Replacements in a minibinder against a Sphingomonas nucleotidyltransferase

The target is a nucleotidyltransferase from Sphingomonas, possibly a single domain of it: MEQPRWHLRHDNLKSALNKLLTEAIDGLRAGRLSMLEREGLIQRFEYSWELGWKTMRDYLRATGAGVAVPVPTNVIRAAFAVGLIADGDAWIEAKNARNAMAHEYDRLRADEVAAAIRDRFHPLLLALDAALDRERSIGN

The starting binder is a 63-residue minibinder: MDEEEDEDERYFAAVILKDILEDLAEEMEELRRNRDKWTPEQRQAMIDELRFDFALFFRILEQ

All structures and outcomes here are predicted by computation rather than measured, and real binding may differ.

The first mutant carries E49A, in the binder's second helix. E49 lies against the target's V71 and P72 and forms a salt bridge with its R98, but also sits near its like-charged E50. Would this mutant be predicted to bind the target more weakly than the starting design, or more strongly?

Result: More weakly, the prediction says, so the starting design is the incumbent, the best so far. Alanine only grazes V71. Relief from repulsion by E50 apparently does not repay the lost salt bridge and packing.

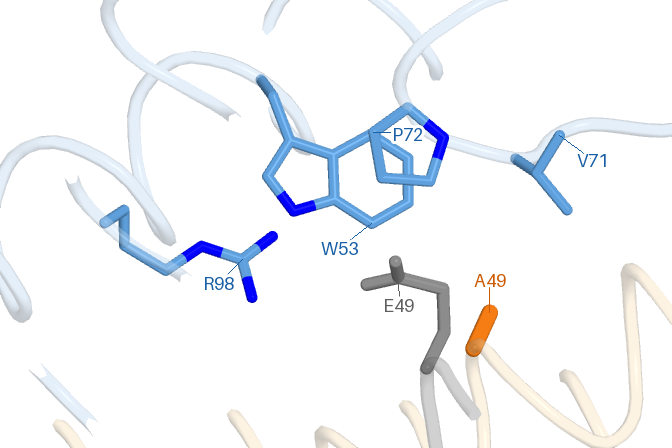
E49A beside the target's W53, V71, P72 and R98, with the old side chain gray, the new one orange and target residues blue. In every panel, a dashed line is a polar contact in that particular model; some don't hold up in repeat predictions, and the text doesn't count them.

In the binder's first helix, E30 forms a salt bridge with the target's R61. Could E30F cost the binder some of its modelled grip?

Result: No, the predicted grip tightens, and E30F joins the incumbent. The phenylalanine rests against both R61 and the target's loop residue P70. Arginine and proline each offer surfaces that suit an aromatic ring, and covering them probably outweighs an exposed charge pair.

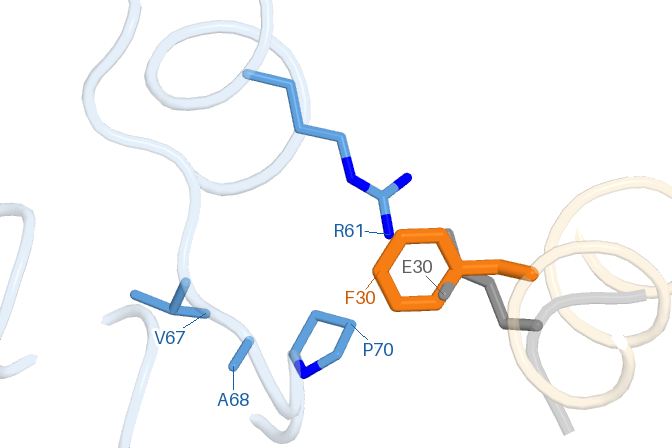
E30F with the target's R61, V67, A68 and P70.

F30Q replaces that ring, and comes with Q42V in the second helix, where the glutamine touches the target's V69. Does this mutant enhance computed binding?

Result: No, it is predicted to reduce binding greatly. V42 still touches V69, but Q30 finds no lasting partner, and the binder's W38 loses its contact with V69. The missing ring is a plausible cause, though the two replacements are not separated.

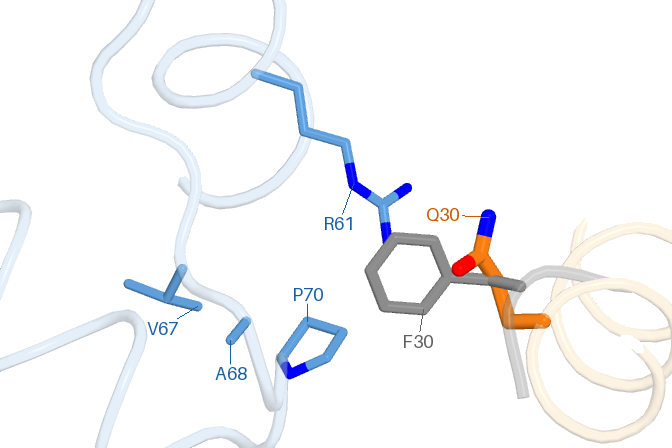
F30Q with the target's R61, V67, A68 and P70.

The next mutant combines A45V and E49M in the second helix. A45 only brushes the target's V71, while E49 contacts its V71 and P72 and pairs with its R98. What are these replacements expected to do to affinity?

Result: They lower the predicted affinity sharply. Both new side chains lie against V71, and methionine also reaches the target's W53, but the R98 salt bridge and P72 contact disappear. As with E49A, losing the charge may be what hurts, although A45V could contribute.

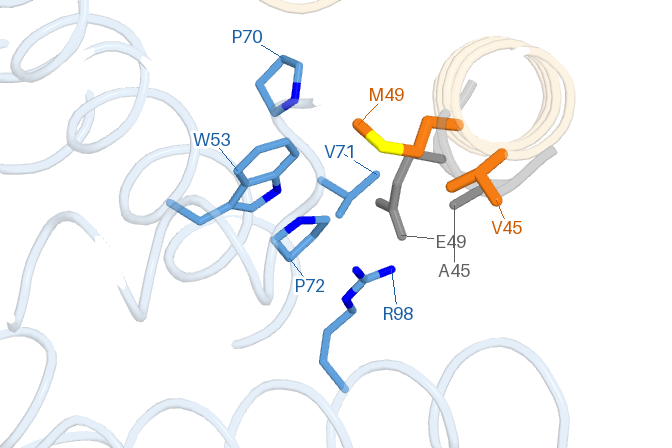
E49M and A45V with the target's W53, P70, V71, P72 and R98.

E27Y is paired with W38L. In the first helix, E27 leans on the target's R57 and forms salt bridges with R57 and R61. W38, in the loop between the binder's helices, covers the target's A68 and V69 and hydrogen-bonds to the A68 backbone. Would this mutant be expected to bind more weakly than the incumbent, or more strongly?

Result: More weakly, as modelled. Y27 only skims the target's W53, R57 and P70, L38 hardly reaches V69, and the binder's F30 loses R61. Tyrosine lacks glutamate's charge and leucine lacks tryptophan's ring NH, so either could be responsible.

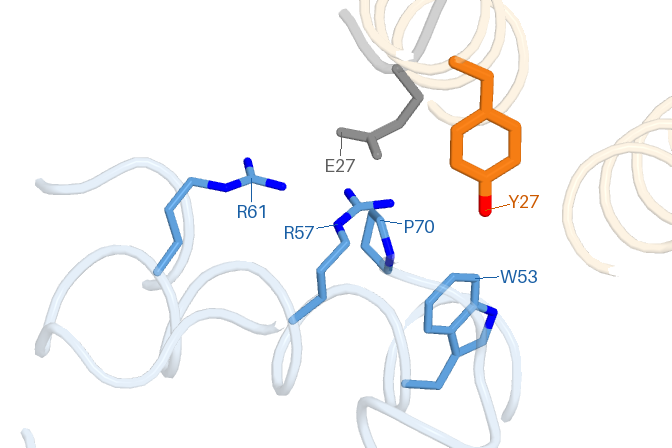
E27Y with the target's W53, R57, R61 and P70.

Another mutant carries F12R and F30M, both in the first helix. F12 nestles among the target's S15, A16, L20, Y47 and L51, and F30 meets its R61 and P70. Could these replacements cost the binder some of its predicted grip?

Result: Yes, the modelled grip loosens greatly. R12 makes no stable contact, and M30 keeps only P70. Nearby, the binder's E9, V15 and I16 lose contacts too. A charged side chain probably suits the largely nonpolar patch around the target's L20 poorly, but the loss of the ring at 30 may share the blame.

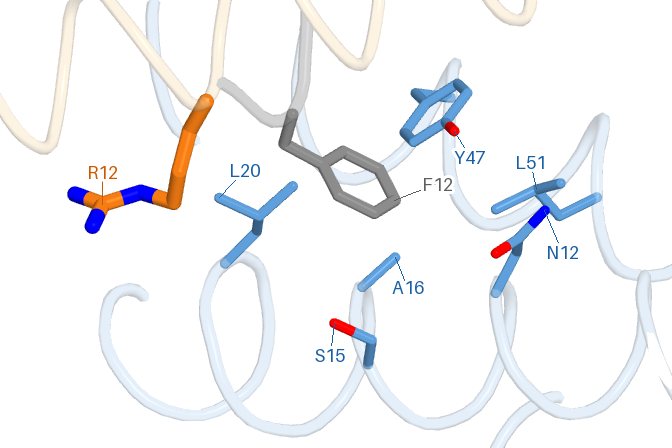
F12R with the target's N12, S15, A16, L20, Y47 and L51.

E27Y now comes with Q63V. E27 pairs with the target's R57 and R61, and Q63, the binder's last residue, hydrogen-bonds to the target's Q43. Is this mutant predicted to enhance binding?

Result: No, computed binding is much reduced. Y27 has no settled contact, V63 merely brushes Q43, and the binder's F30 again loses R61. Both replacements remove polar interactions with little in return, and their shares of the loss are unknown.

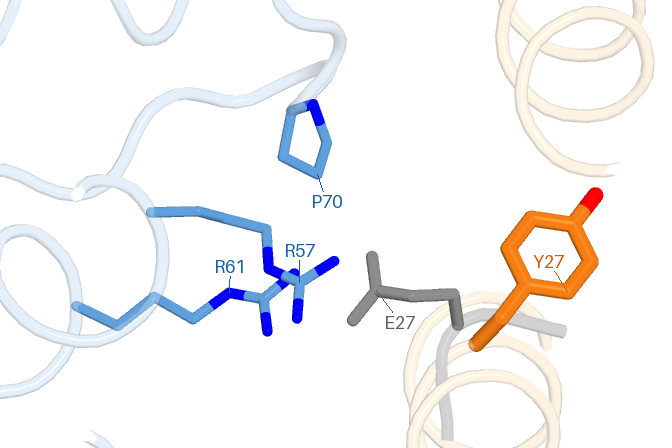
E27Y with the target's R57, R61 and P70.

E9D and F12Y are conservative replacements in the first helix. E9 lies along the target's R44 and forms a salt bridge with it, while F12 occupies the patch of target residues S15, A16, L20, Y47 and L51. What do they do to the modelled affinity?

Result: Nothing meaningful; predicted affinity holds steady, and neither is kept. D9 preserves the salt bridge. Y12 retains S15, A16 and L20, exchanging Y47 and L51 for the target's K19. Keeping an acid at 9 and a ring at 12 seems to be enough.

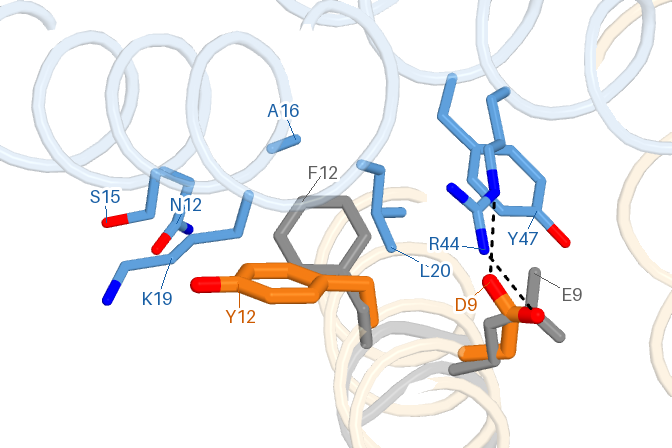
F12Y and E9D with the target's N12, S15, A16, K19, L20, R44 and Y47.

This mutant carries E27Y alone, replacing the glutamate that pairs with the target's R57 and R61. Is it expected to bind more weakly than the incumbent, or more strongly?

Result: More weakly, by the prediction. Tyrosine hydrogen-bonds to the backbone of the target's P70, but the salt bridges are gone and the binder's F30 loses R61. The replacement is therefore unfavorable by itself, probably because the neighboring arginines are better served by a negative charge.

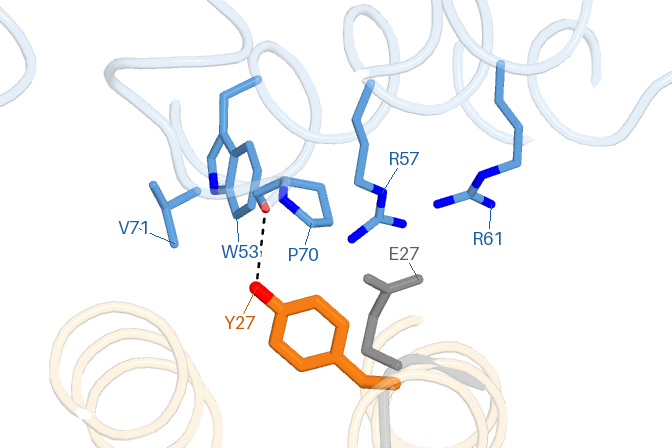
E27Y with the target's W53, R57, R61, P70 and V71.

D2R reverses a charge near the binder's N-terminus, where D2 has no regular contact with the target. Could it cost the binder some of its computed grip?

Result: No, the predicted grip stays as before, and the incumbent stands. Arginine finds no partner either, so charge presumably matters little this far from the interface.

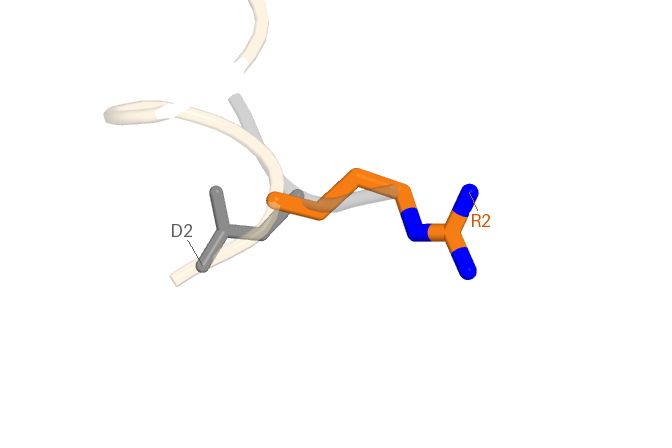
D2R, with no target residue close enough to be drawn.

E27Y is next combined with E49Q. E27 pairs with the target's R57 and R61, and E49 pairs with its R98 while touching V71 and P72. Does this mutant enhance predicted binding?

Result: No, it is expected to reduce binding severely. Y27 hydrogen-bonds to the target's P70 backbone, and Q49 touches its W53 and P72, but neither can form a salt bridge. The drop exceeds that for E27Y alone. Since glutamine is nearly glutamate's shape, this suggests that the charge at 49 matters.

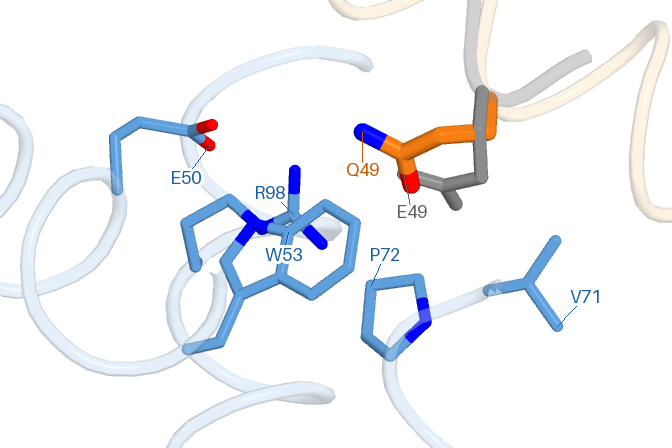
E49Q with the target's E50, W53, V71, P72 and R98.

E26D shortens an acid in the first helix. E26 rests against the target's R5 and forms a salt bridge with it. What does the replacement do to the predicted affinity?

Result: Little or nothing in the model, and it is not carried forward. Aspartate gives up the packing but still pairs with R5, so charge appears more important here than length.

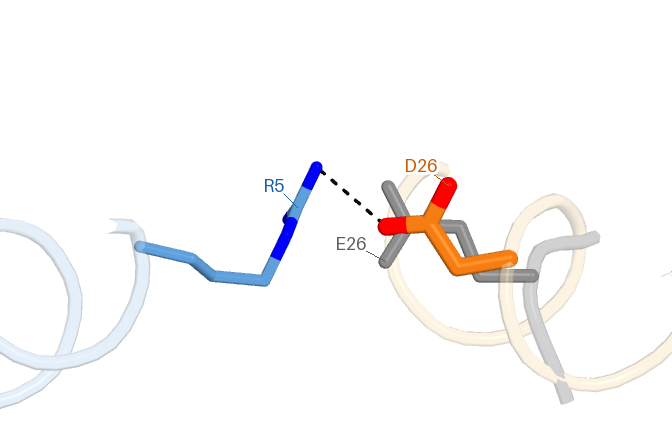
E26D with the target's R5.

I16T and R59N alter one residue in each helix. I16 sits against the target's Y47 and L51, and R59 forms a salt bridge with its E46. Would this mutant be predicted to bind more weakly than the incumbent, or more strongly?

Result: More weakly, as computed. T16 keeps only Y47, and N59 just grazes the target's Q43. The binder's D19 also trades its salt bridge with the target's R9 for a hydrogen bond to N12. Less nonpolar contact and lost charge pairs could each explain the decline.

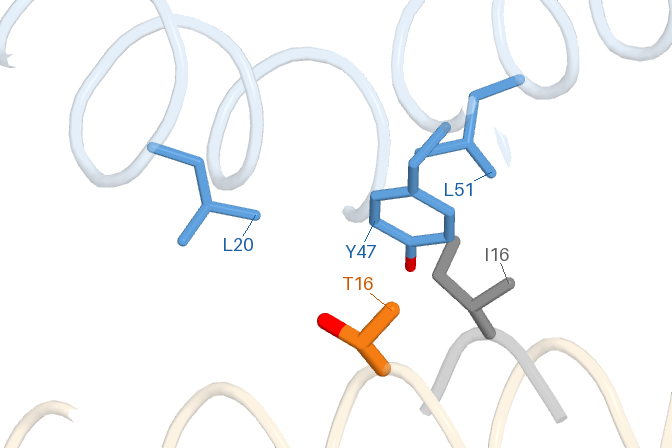
I16T with the target's L20, Y47 and L51.

E27W puts a larger aromatic side chain in place of the glutamate that engages the target's R57 and R61. Could it cost the binder some of its expected grip?

Result: Yes, the computed grip loosens. Tryptophan settles against the target's R57 and P70, but the salt bridges vanish and the binder's F30 loses R61. As with tyrosine, a ring here seems a poor substitute for the charge, and it may also disturb the ring at 30.

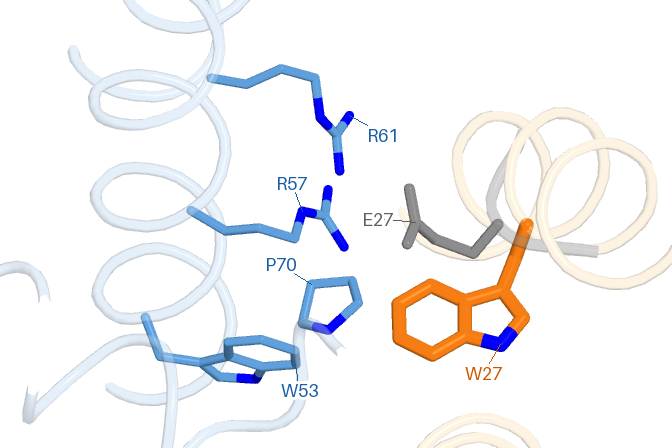
E27W with the target's W53, R57, R61 and P70.

E9D returns, this time with L56Y. E9 pairs with the target's R44, and L56, in the second helix, touches its E50. Does this mutant enhance modelled binding?

Result: Yes, it is predicted to enhance binding, and both replacements join E30F in the incumbent. D9 keeps the salt bridge, while Y56 spreads across the target's E46 and E50. The binder's W38 also gains the target's P70, though Q63 loses its hydrogen bond. Tyrosine's broader surface is the likelier cause, since the earlier mutant with E9D changed little, but neither replacement is tested alone.

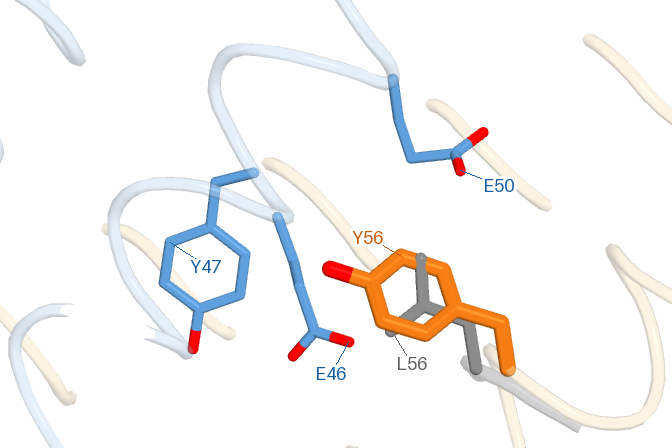
L56Y with the target's E46, Y47 and E50.

E3Y sits at the start of the first helix, where E3 makes no persistent contact with the target. What does it do to the computed affinity?

Result: Nothing meaningful is predicted, and the incumbent is unchanged. Tyrosine only skims the target's G40, probably burying too little surface to matter.

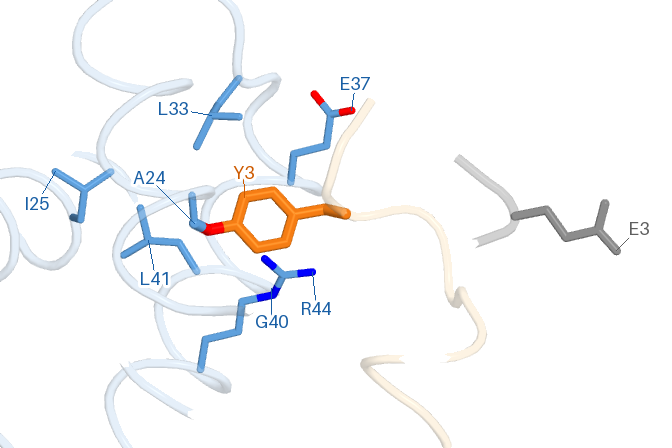
E3Y, with the old binder laid onto the new pose, and the target's A24, I25, L33, E37, G40, L41 and R44.

E27Y is now made in the incumbent that carries D9 and Y56, where E27 still pairs with the target's R57 and R61. Is this mutant predicted to bind more weakly, or more strongly?

Result: Far more weakly, the model suggests. Y27 holds no lasting contact, the binder's F30 loses R61, and its W38 loses the target's A68 and P70. Removing the acid again appears costly, and here the neighboring aromatic contacts suffer with it.

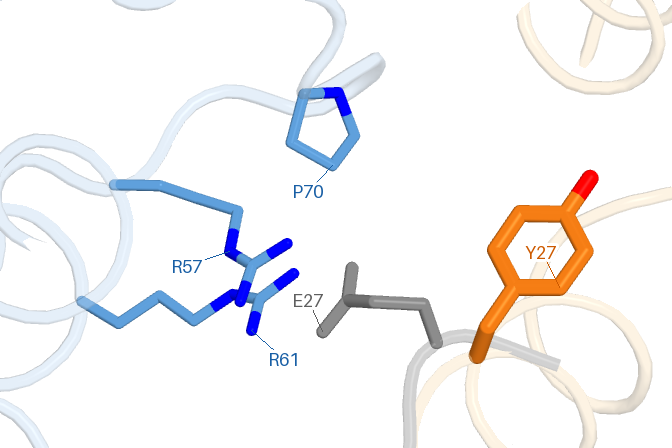
E27Y with the target's R57, R61 and P70.

A45Q lengthens a side chain in the second helix that only brushes the target's V71. Could it cost the binder some of its modelled grip?

Result: No, the expected grip stays as before, and the replacement is not kept. Glutamine makes only glancing contact with the target's V69, V71 and N74, which suggests spare room at this position but little to gain.

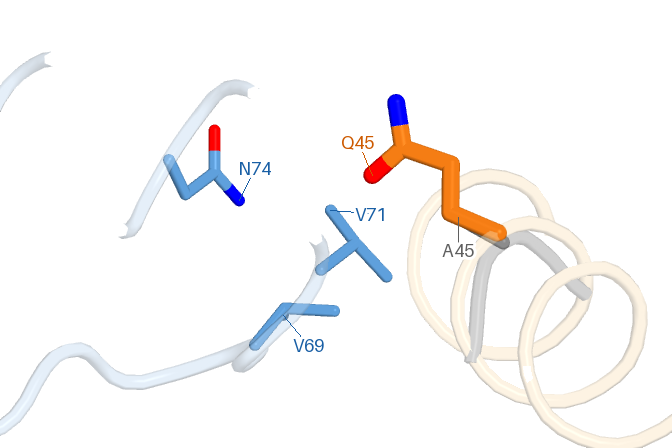
A45Q with the target's V69, V71 and N74.

The best design overall carries E9D, E30F and L56Y. It has a confidently modelled interface and is predicted to bind better than the start.

Its sequence is: MDEEEDEDDRYFAAVILKDILEDLAEEMEFLRRNRDKWTPEQRQAMIDELRFDFAYFFRILEQ

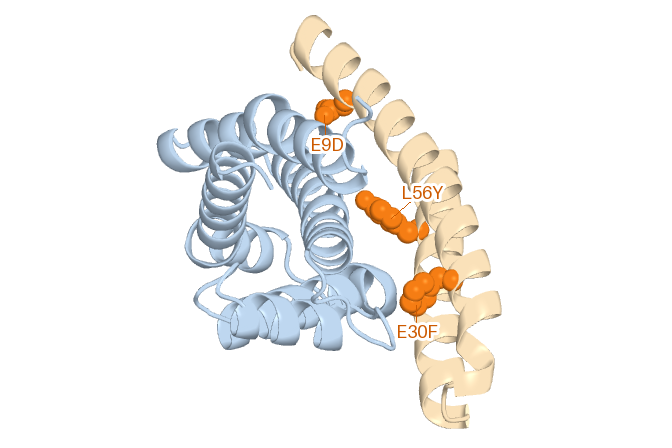
The final complex, with the target pale blue, the binder pale orange and the side chains that differ from the start as orange spheres.

The predictions favor a binder that meets this target's arginines with acids. Glutamate is preferred at binder position 27, facing R57 and R61, and at 49, facing R98. Either glutamate or aspartate appears to serve at 9, facing R44, and at 26, facing R5. The binder's D19, D23 and D53 add modelled salt bridges to the target's R9, K54 and R57, though they are never replaced.

Alongside these charges, the predictions favor aromatic rings: phenylalanine at 30 against the target's R61 and P70, phenylalanine or tyrosine at 12 near its A16 and L20, and probably tyrosine at 56 over its E46 and E50. The binder's I16, W38 and R59 also look worth keeping, though each is only replaced in a double mutant. Positions 2, 3 and 45 seem to offer little. The predictions disfavor a ring at 27 and an uncharged residue at 49 and, less certainly, a charge at 12 or a flexible side chain in place of the ring at 30.